# A nanobody against a Thermomicrobiales toxin

The target was a toxin, or possibly one domain of it, from an uncultured Thermomicrobiales bacterium. The site took in a helical face, the loop after it and a nearby strand. All structures and effects on binding described here were computed, and none was measured in a laboratory.

Target sequence: MPVRNRRLILLPEAGRDVQAALHFTRERWGARQRSKYRSLLYDAMRGLIAYPELGPARDDLFPGCRSLPTGQHTVYYRITDAEIVVVRVLHRHQDAGELIRP

Starting nanobody: EVQLVESGGGLVQPGGSLRLSCTASGMKFRRIFMGWYRQAPGNQRELAATIFSSGFTNYADSVKGRFTISRDKNTVYLQMNSLKPEDTAVYYCHLVLLGSGDTVTDYWGQGTQVTVSS

Structure prediction before any mutation:
């Protein structure tokens, strides 16, 4: 049976990715939309605890990589026994192959 | 005590439609994730559709465009259109509670049979 005690961990770069996305949203659409988008992003990332394999495999980026499209961004993550590790949160127009390094 | 009650299964001809529902009871609405799995005879249970509390939905490729998941408070629905014999399976409601402090608890319904045959 799969492990059901995983924690959600954002690597520092993923944390900065989220902060940048929220800052952009606030500048363009205001504080209310920033709050809504933050909730959408975190709801999606927490949903990976419930459904770890929801995102399609992206082993082309690094071994074990999975991606979950969420709003205008894609959450790139990997699964360990104890964690869902978010490595990057990139805008859908960004090139994941250039921005994600092993 | 959390309980999940599914309904809406049955026998239908190819091309037909069914609507499944699943009502959760025995808990408060907090940080829950709901979805539908299905299991055909001789196969592993597979995820068909999920809905997150934000309203974000995901579908298996095999049902995308034909199935629609929706949620009203503690009831989740699966509208199944253009049904095919390959959709024949037991459909299980699935609920995940994320508690504070990282507690994860799964709940499964008893399953409801969907049979698509001529």
């Amino acid at each position: 049976m799969p492990v059901r005690n995983r924690r959600l961990i954002l690597l520092p770069e993923a944390g900065r990715d989220v902060q940048a996305a929220l800052h952009f949203t606030r500048e363009r659409w205001g504080a209310r939309q920033r709050s809504k988008y933050r909730s959408l992003l975190y709801d999606a990332m927490r949903g990976l605890i419930a459904y770890p394999e929801l995102g399609p495999a992206r082993d082309d980026l690094f071994p074990g990589c999975r991606s979950l499209p969420t709003g205008q961004h894609t959450v790139y993550y990997r699964i360990t026994d104890a964690e869902i590790v978010v490595v990057r949160v990139l805008h859908r127009h960004q090139d994941a192959g250039e921005l994600i390094r092993p | 005590e959390v309980q999940l009650v599914e309904s809406g299964g049955g026998l239908v001809q190819p091309g037909g439609s069914l609507r499944l529902s699943c009502t959760a009871s025995g808990m408060k609405f907090r940080r829950i994730f709901m979805g539908w799995y299905r299991q055909a005879p001789g196969n592993q249970r597979e995820l068909a559709a999920t809905i997150f509390s934000s309203g974000f939905t995901n579908y298996a490729d095999s049902v995308k465009g034909r199935f629609t998941i929706s949620r009203d408070k503690n009831t989740v629905y699966l509208q199944m259109n253009s049904l095919k014999p390959e959709d024949t399976a037991v459909y299980y409601c699935h609920l995940v509670l994320l508690g504070s402090g990282d507690t994860v608890t799964d709940y499964w319904g008893q399953g409801t049979q969907v049979t698509v045959s001529s």

Numbering runs sequentially along each chain rather than following an antibody scheme. At the start, the binder's CDR1 and CDR2 loops lay against the target helix around Asp43 and Gly47, while several binder side chains surrounded target Tyr51. All mutations were in the binder, each mutant being made from and compared with the best design so far.

## Around target Tyr51 and Asp43

Gly35 to Leu likely disfavored complex formation, and strongly. This CDR1 glycine had only grazed target Tyr51, and with leucine there was no reliable model of the complex. A branched side chain may have crowded the space the tyrosine occupied.

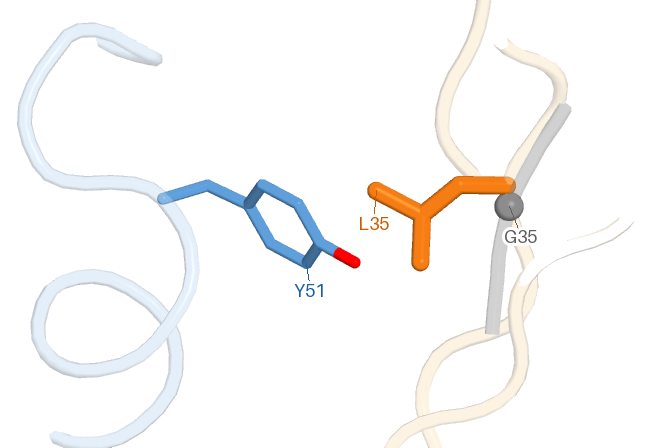
Gly35 to Leu beside target Tyr51, with the old residue in gray, the new side chain in orange and the target's residues in blue. Dashes in these pictures mark polar contacts in a single prediction; the discussion ignores those that don't recur across predictions.

In this model, Ser54 to Ala appeared to leave the binder no better or worse at binding the target. The CDR2 serine had hydrogen-bonded to target Asp43 through both its hydroxyl and its backbone. Alanine kept the backbone bond and the packing, suggesting that the hydroxyl added little. Ser54 stayed.

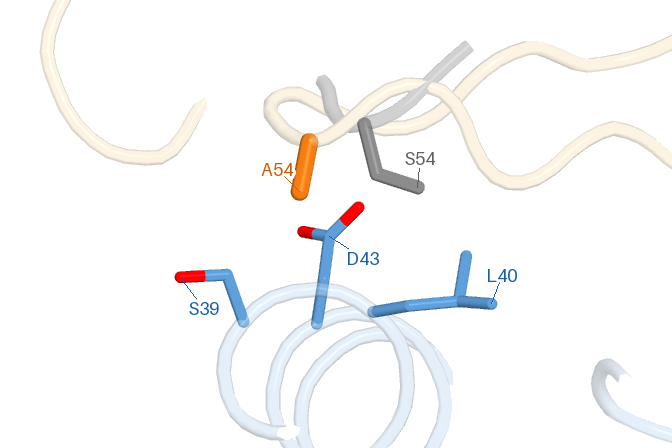
Ser54 to Ala near target Ser39, Leu40 and Asp43.

The Thr50 to Arg variant was predicted to bind the target far worse. Thr50, in CDR2, had rested against target Tyr51, whereas the arginine mutant could not be placed with confidence. A long, charged side chain probably fitted poorly where a compact one had met the ring.

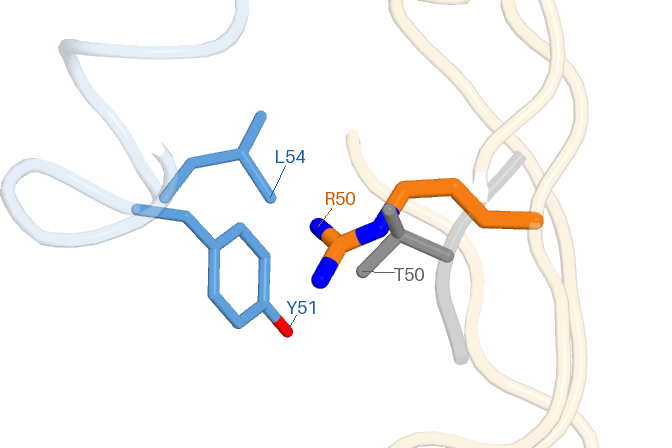
Thr50 to Arg near target Tyr51 and Leu54.

Phe33 to Arg likely disfavored complex formation. The CDR1 phenylalanine had covered target Arg46, Gly47 and Ala50, and the mutant's position on the target was uncertain. One plausible cause was a charge placed on a largely nonpolar patch, close to the like charge of Arg46.

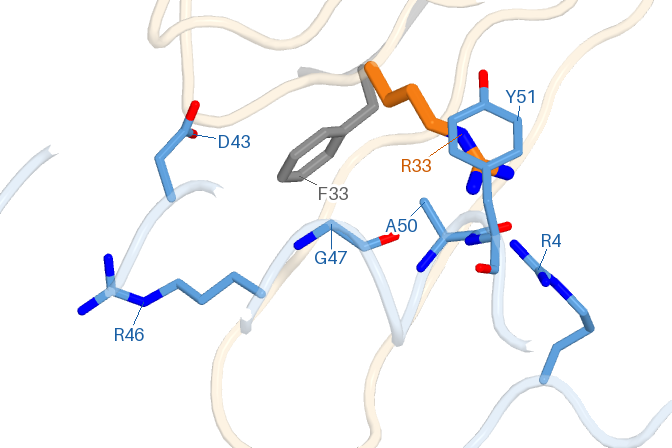
Phe33 to Arg, laid onto the earlier design's pose, near target Arg46, Gly47, Ala50 and Tyr51.

## The target strand and the surroundings of Tyr51

Phe56 to Tyr appeared in the model to weaken binding. Phe56, in CDR2, had leaned on Leu68 of the target strand, and adding a hydroxyl left no dependable binding arrangement. The longer, more polar ring may have been hard to accommodate beside that leucine.

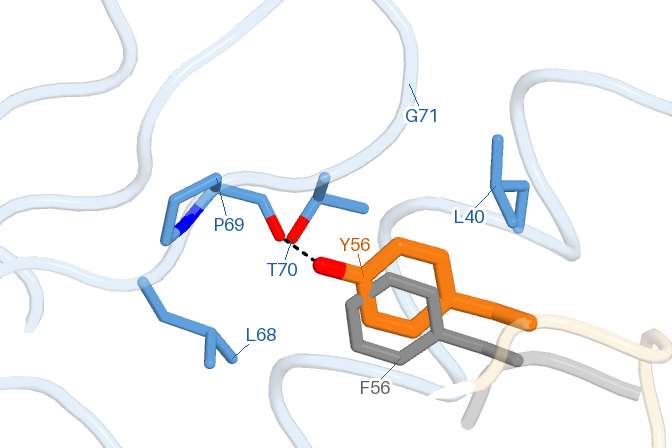
Phe56 to Tyr near target Leu40, Leu68, Pro69 and Thr70.

The variant combining Met34 to Val with Thr50 to Tyr was predicted to bind worse. Met34, in CDR1, had only brushed target Tyr51, while Thr50 had packed against it. The mutant gave no trustworthy complex. Extra bulk at position 50 was a possible cause, but the two effects could not be separated.

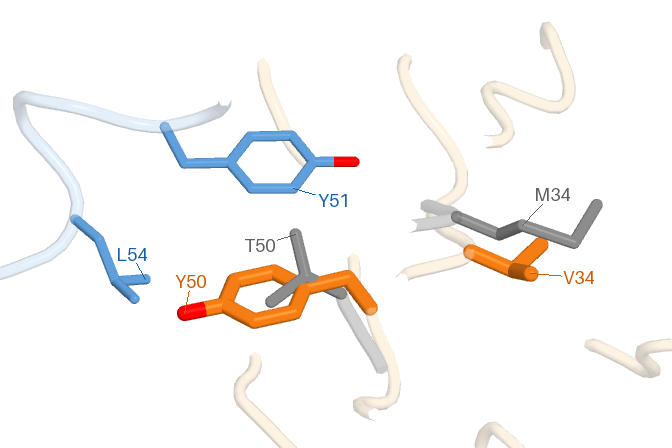
Thr50 to Tyr and Met34 to Val near target Tyr51 and Leu54.

Thr50 to Trp likely disfavored complex formation by a wide margin. The threonine's contact with target Tyr51 gave way to an unresolved interface. Since a neutral ring fared as badly as arginine had, size seemed the shared problem.

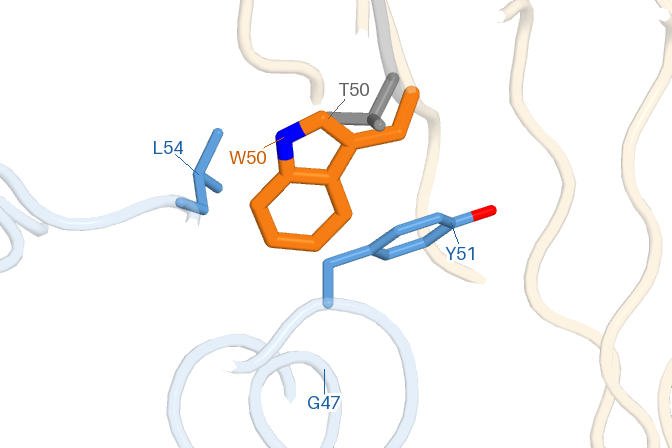
Thr50 to Trp near target Gly47, Tyr51 and Leu54.

In this model, Ser54 to Asp appeared to leave the binder much worse at binding the target. Serine had hydrogen-bonded to target Asp43, but the aspartate mutant found no convincing position. Alanine had been tolerated, so repulsion between two carboxylates was a likelier explanation than the missing hydroxyl.

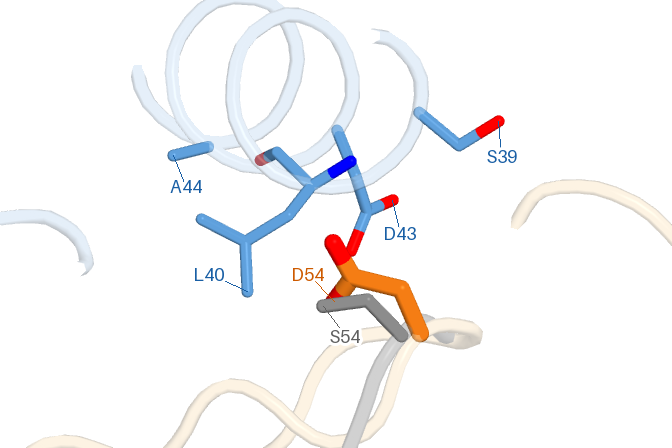
Ser54 to Asp, laid onto the earlier design's pose, near target Leu40, Asp43 and Ala44.

The variant with both Thr50 to Tyr and Val104 to Tyr had weaker predicted binding. Thr50 had touched target Tyr51, and Val104, in CDR3, had touched target Arg4. Neither new ring could be reliably placed. The result fitted a size limit at position 50 but said little about position 104 alone.

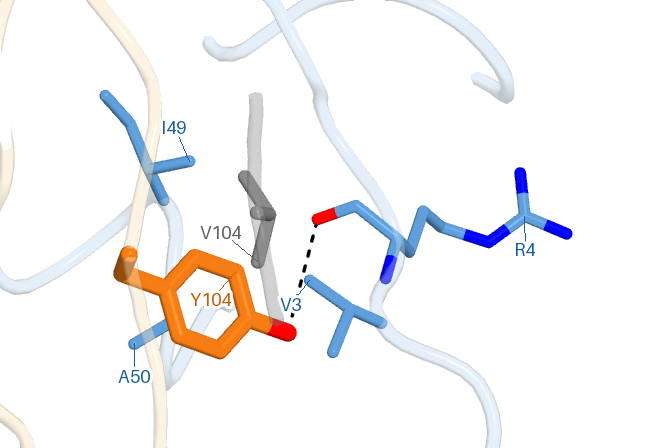
Val104 to Tyr near target Val3, Arg4, Ile49 and Ala50.

Gly35 to Ile likely disfavored complex formation, though less than leucine had. Again the glycine's faint contact with target Tyr51 was replaced by an uncertain complex. Both results suggested that there was little room for a bulky side chain here.

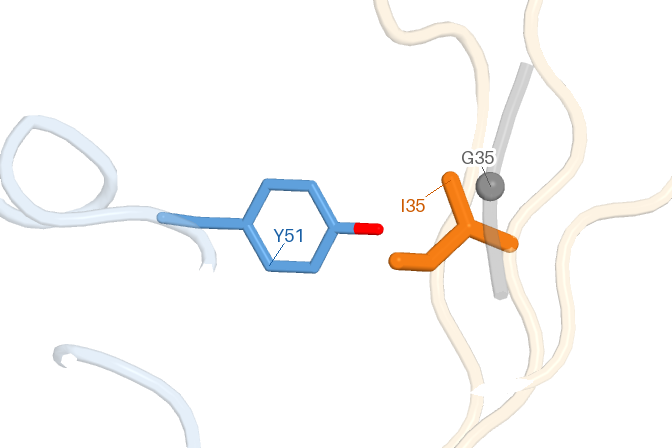
Gly35 to Ile beside target Tyr51.

## CDR2 along the target helix and loop

In the model, Ser54 to Pro appeared to make little difference to binding. Proline, which has neither a hydroxyl nor a backbone NH, lost the bonds to target Asp43 and made no lasting contact. The binder shifted, its Phe33 leaving target Arg46 and Ala50 while its Arg31 formed a salt bridge with Asp43. The new contacts may have offset the losses, and Ser54 was retained.

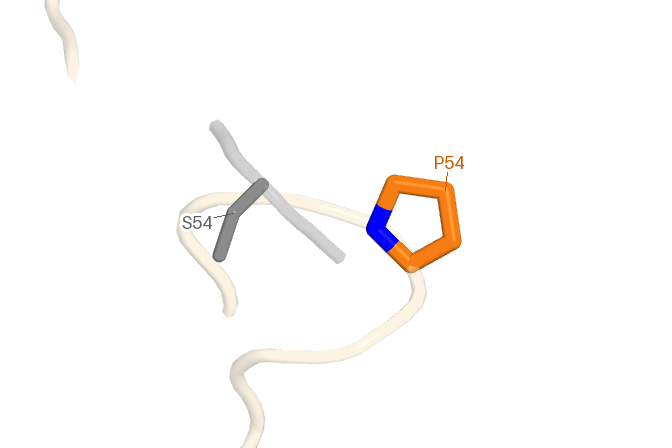
Ser54 to Pro, with the old binder laid onto the new pose and no target residue close enough to be drawn.

The Phe52 to Met variant was predicted to bind about as well. The CDR2 phenylalanine had spanned target Asp43, Ala44, Gly47, Tyr51 and Leu54, whereas methionine reached only Ala44. The binder moved again, gaining the salt bridge from its Arg31 to target Asp43 and a contact between its Val96 and target Tyr51. This rearrangement perhaps compensated for the ring, and Phe52 stayed.

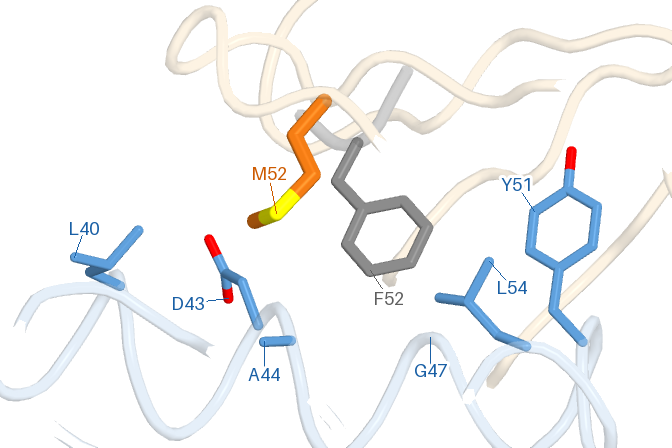
Phe52 to Met near target Asp43, Ala44, Gly47, Tyr51 and Leu54.

Phe56 to Leu likely favored complex formation. The side chain exchanged its contact with target Leu68 for one with Ala44 on the helix. Set beside the tyrosine result, this suggested that a smaller, nonpolar residue sat more easily between helix and strand. The mutant became the best design so far.

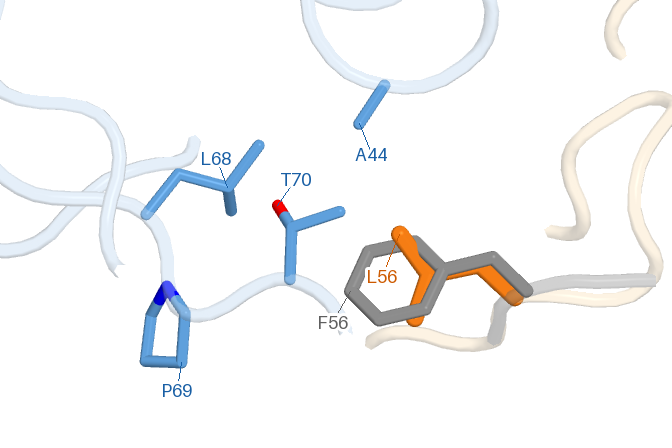
Phe56 to Leu near target Ala44, Leu68, Pro69 and Thr70.

In this model, Phe52 to Leu together with His94 to Tyr appeared to weaken binding greatly. The pair removed the broad contact of Phe52 and the CDR3 histidine that had packed against and hydrogen-bonded to target Tyr51. No credible complex emerged. Methionine's tolerance at position 52 hinted at crowding by the binder's Tyr94, but neither mutation was tested alone.

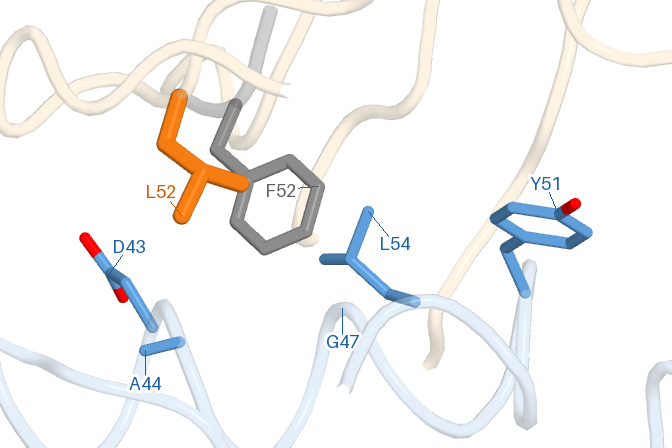
Phe52 to Leu near target Asp43, Ala44, Gly47, Tyr51 and Leu54.

The Asn58 to His variant was predicted to bind the target better. Both residues, in CDR2, lay against target Leu54. Elsewhere, binder Phe33 lost touch with target Arg46, and binder His94 lost its hydrogen bond to target Tyr51. The contacts did not explain the gain, although a ring may cover a leucine better than an amide does. His58 was carried forward alongside Leu56.

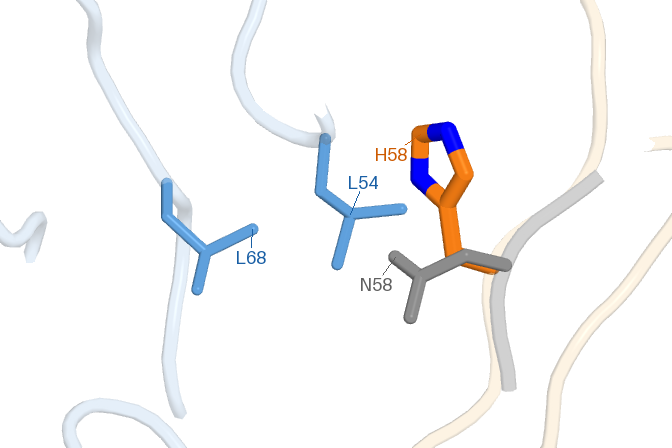
Asn58 to His near target Leu54 and Leu68.

Ser53 to Leu likely left complex formation unaffected. The CDR2 serine had hydrogen-bonded to target Asp43, which leucine scarcely reached. As at position 54, the hydroxyl seemed dispensable. The mutation was not kept.

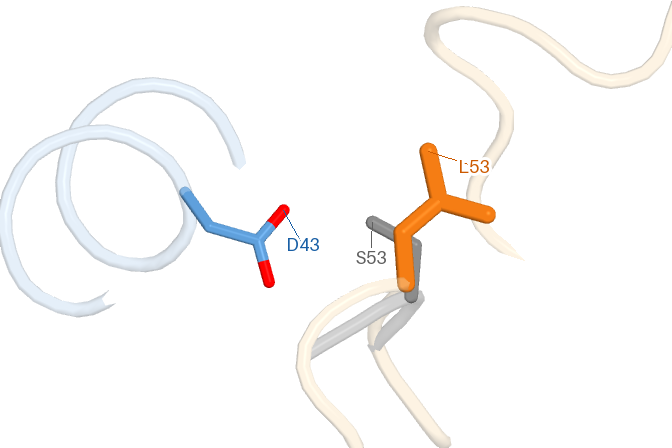
Ser53 to Leu beside target Asp43.

## Binder positions 33 and 58

In this model, Phe33 to Asp appeared to leave the binder far worse at binding the target. Phe33 had by then been lying on target Gly47, Ala50 and Tyr51, and the aspartate mutant had no well-defined place on the target. With both charges now disfavored, the cost of burying a charged group on this patch was a reasonable explanation.

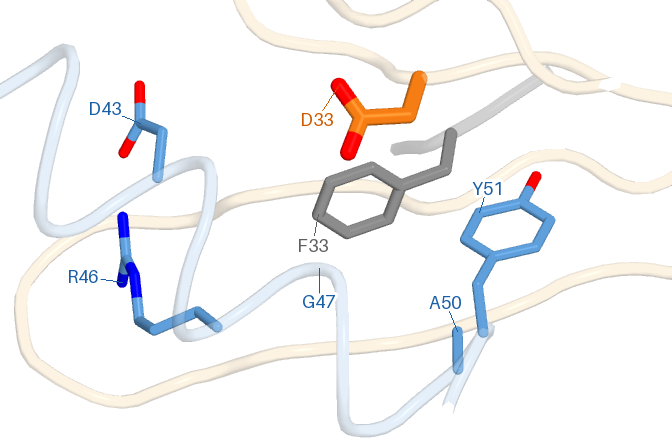
Phe33 to Asp near target Asp43, Gly47, Ala50 and Tyr51.

The variant combining Phe33 to Ala with His58 to Tyr was predicted to bind far better. Alanine gave up target Gly47 and Ala50 but still touched Tyr51. Tyrosine kept the contact with target Leu54, added Leu68 and hydrogen-bonded to the backbone of Pro69. At target Asp43, the bonds from binder Ser54 disappeared, while binder Arg30 formed a salt bridge and Ile32 packed alongside.

Arg30 also came near the like charge of target Arg46, as binder Arg31 had before. The smaller residue at 33 may have let the binder resettle while the tyrosine reached the strand, but neither mutation could be credited alone. Both entered the best design so far.

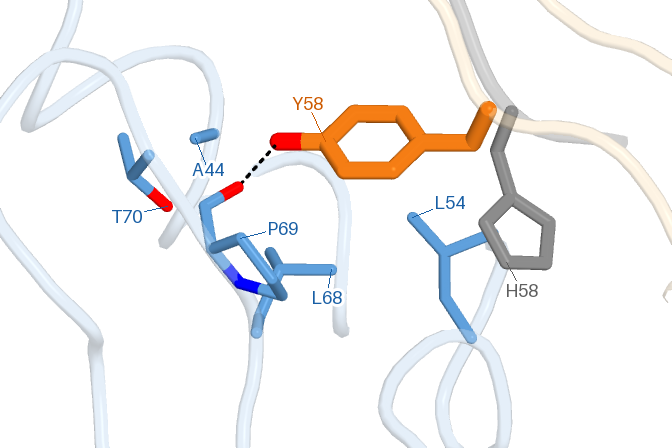
His58 to Tyr near target Leu54, Leu68, Pro69 and Thr70.

Tyr58 to Pro likely disfavored complex formation sharply. Proline still touched target Leu54 but lost Leu68 and the bond to Pro69. Binder Leu56 also came away from target Leu40 and Thr70, and binder Phe52 from target Asp43, although binder Ser53 regained its bond to that aspartate. The tyrosine's reach probably mattered, though proline may also have distorted the binder's backbone. Tyr58 stayed.

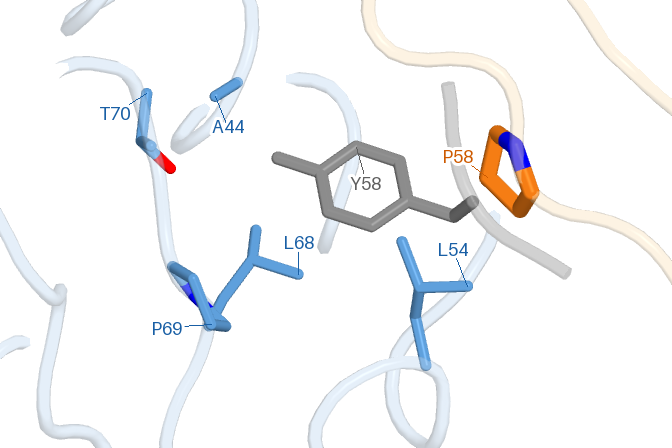
Tyr58 to Pro near target Leu54, Leu68, Pro69 and Thr70.

## The complete interface

The best design overall carried Phe33 to Ala, Phe56 to Leu and Asn58 to Tyr, the last by way of histidine. Its interface was modelled with confidence, and its predicted binding was far better than that of the starting nanobody.

Final nanobody: EVQLVESGGGLVQPGGSLRLSCTASGMKFRRIAMGWYRQAPGNQRELAATIFSSGLTYYADSVKGRFTISRDKNTVYLQMNSLKPEDTAVYYCHLVLLGSGDTVTDYWGQGTQVTVSS

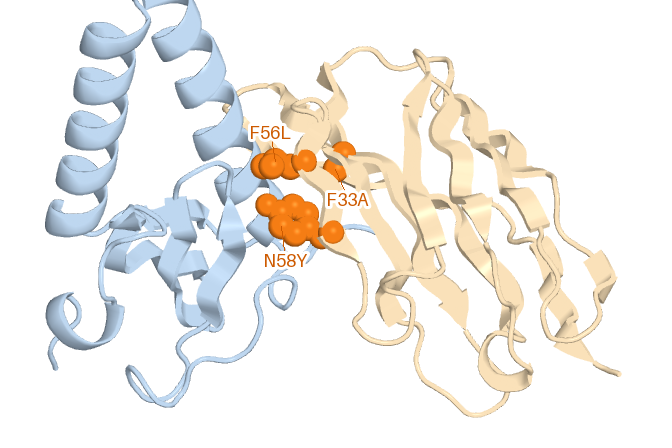
The final complex, with the target in pale blue, the binder in pale orange and the side chains that differ from the start as orange spheres.

## What the target wants from a binder

The predictions favored a close-fitting pocket around target Tyr51, formed by binder Ala33, Tyr37, Leu47, Thr50, Phe52, His94 and Val96, with hydrogen bonds from Thr50 and His94. They favored glycine at binder position 35 and a compact residue at 50. Position 33 did best uncharged, with alanine tested only alongside Tyr58. Phe52 gave broad cover of the target helix, although methionine was tolerated.

Toward the target strand, the models preferred leucine to an aromatic ring at binder position 56, where it ended up against target Leu40 and Thr70. At 58, the best design had a tyrosine that covered target Leu54 and Leu68 and bonded to the Pro69 backbone. Target Asp43 accepted a binder arginine as a partner and did not seem to need either serine hydroxyl.

The changes predicted to harm binding, and so best avoided, were bulk at binder positions 35 and 50, either charge at 33, an acid at 54 facing target Asp43, tyrosine at 56 and proline at 58.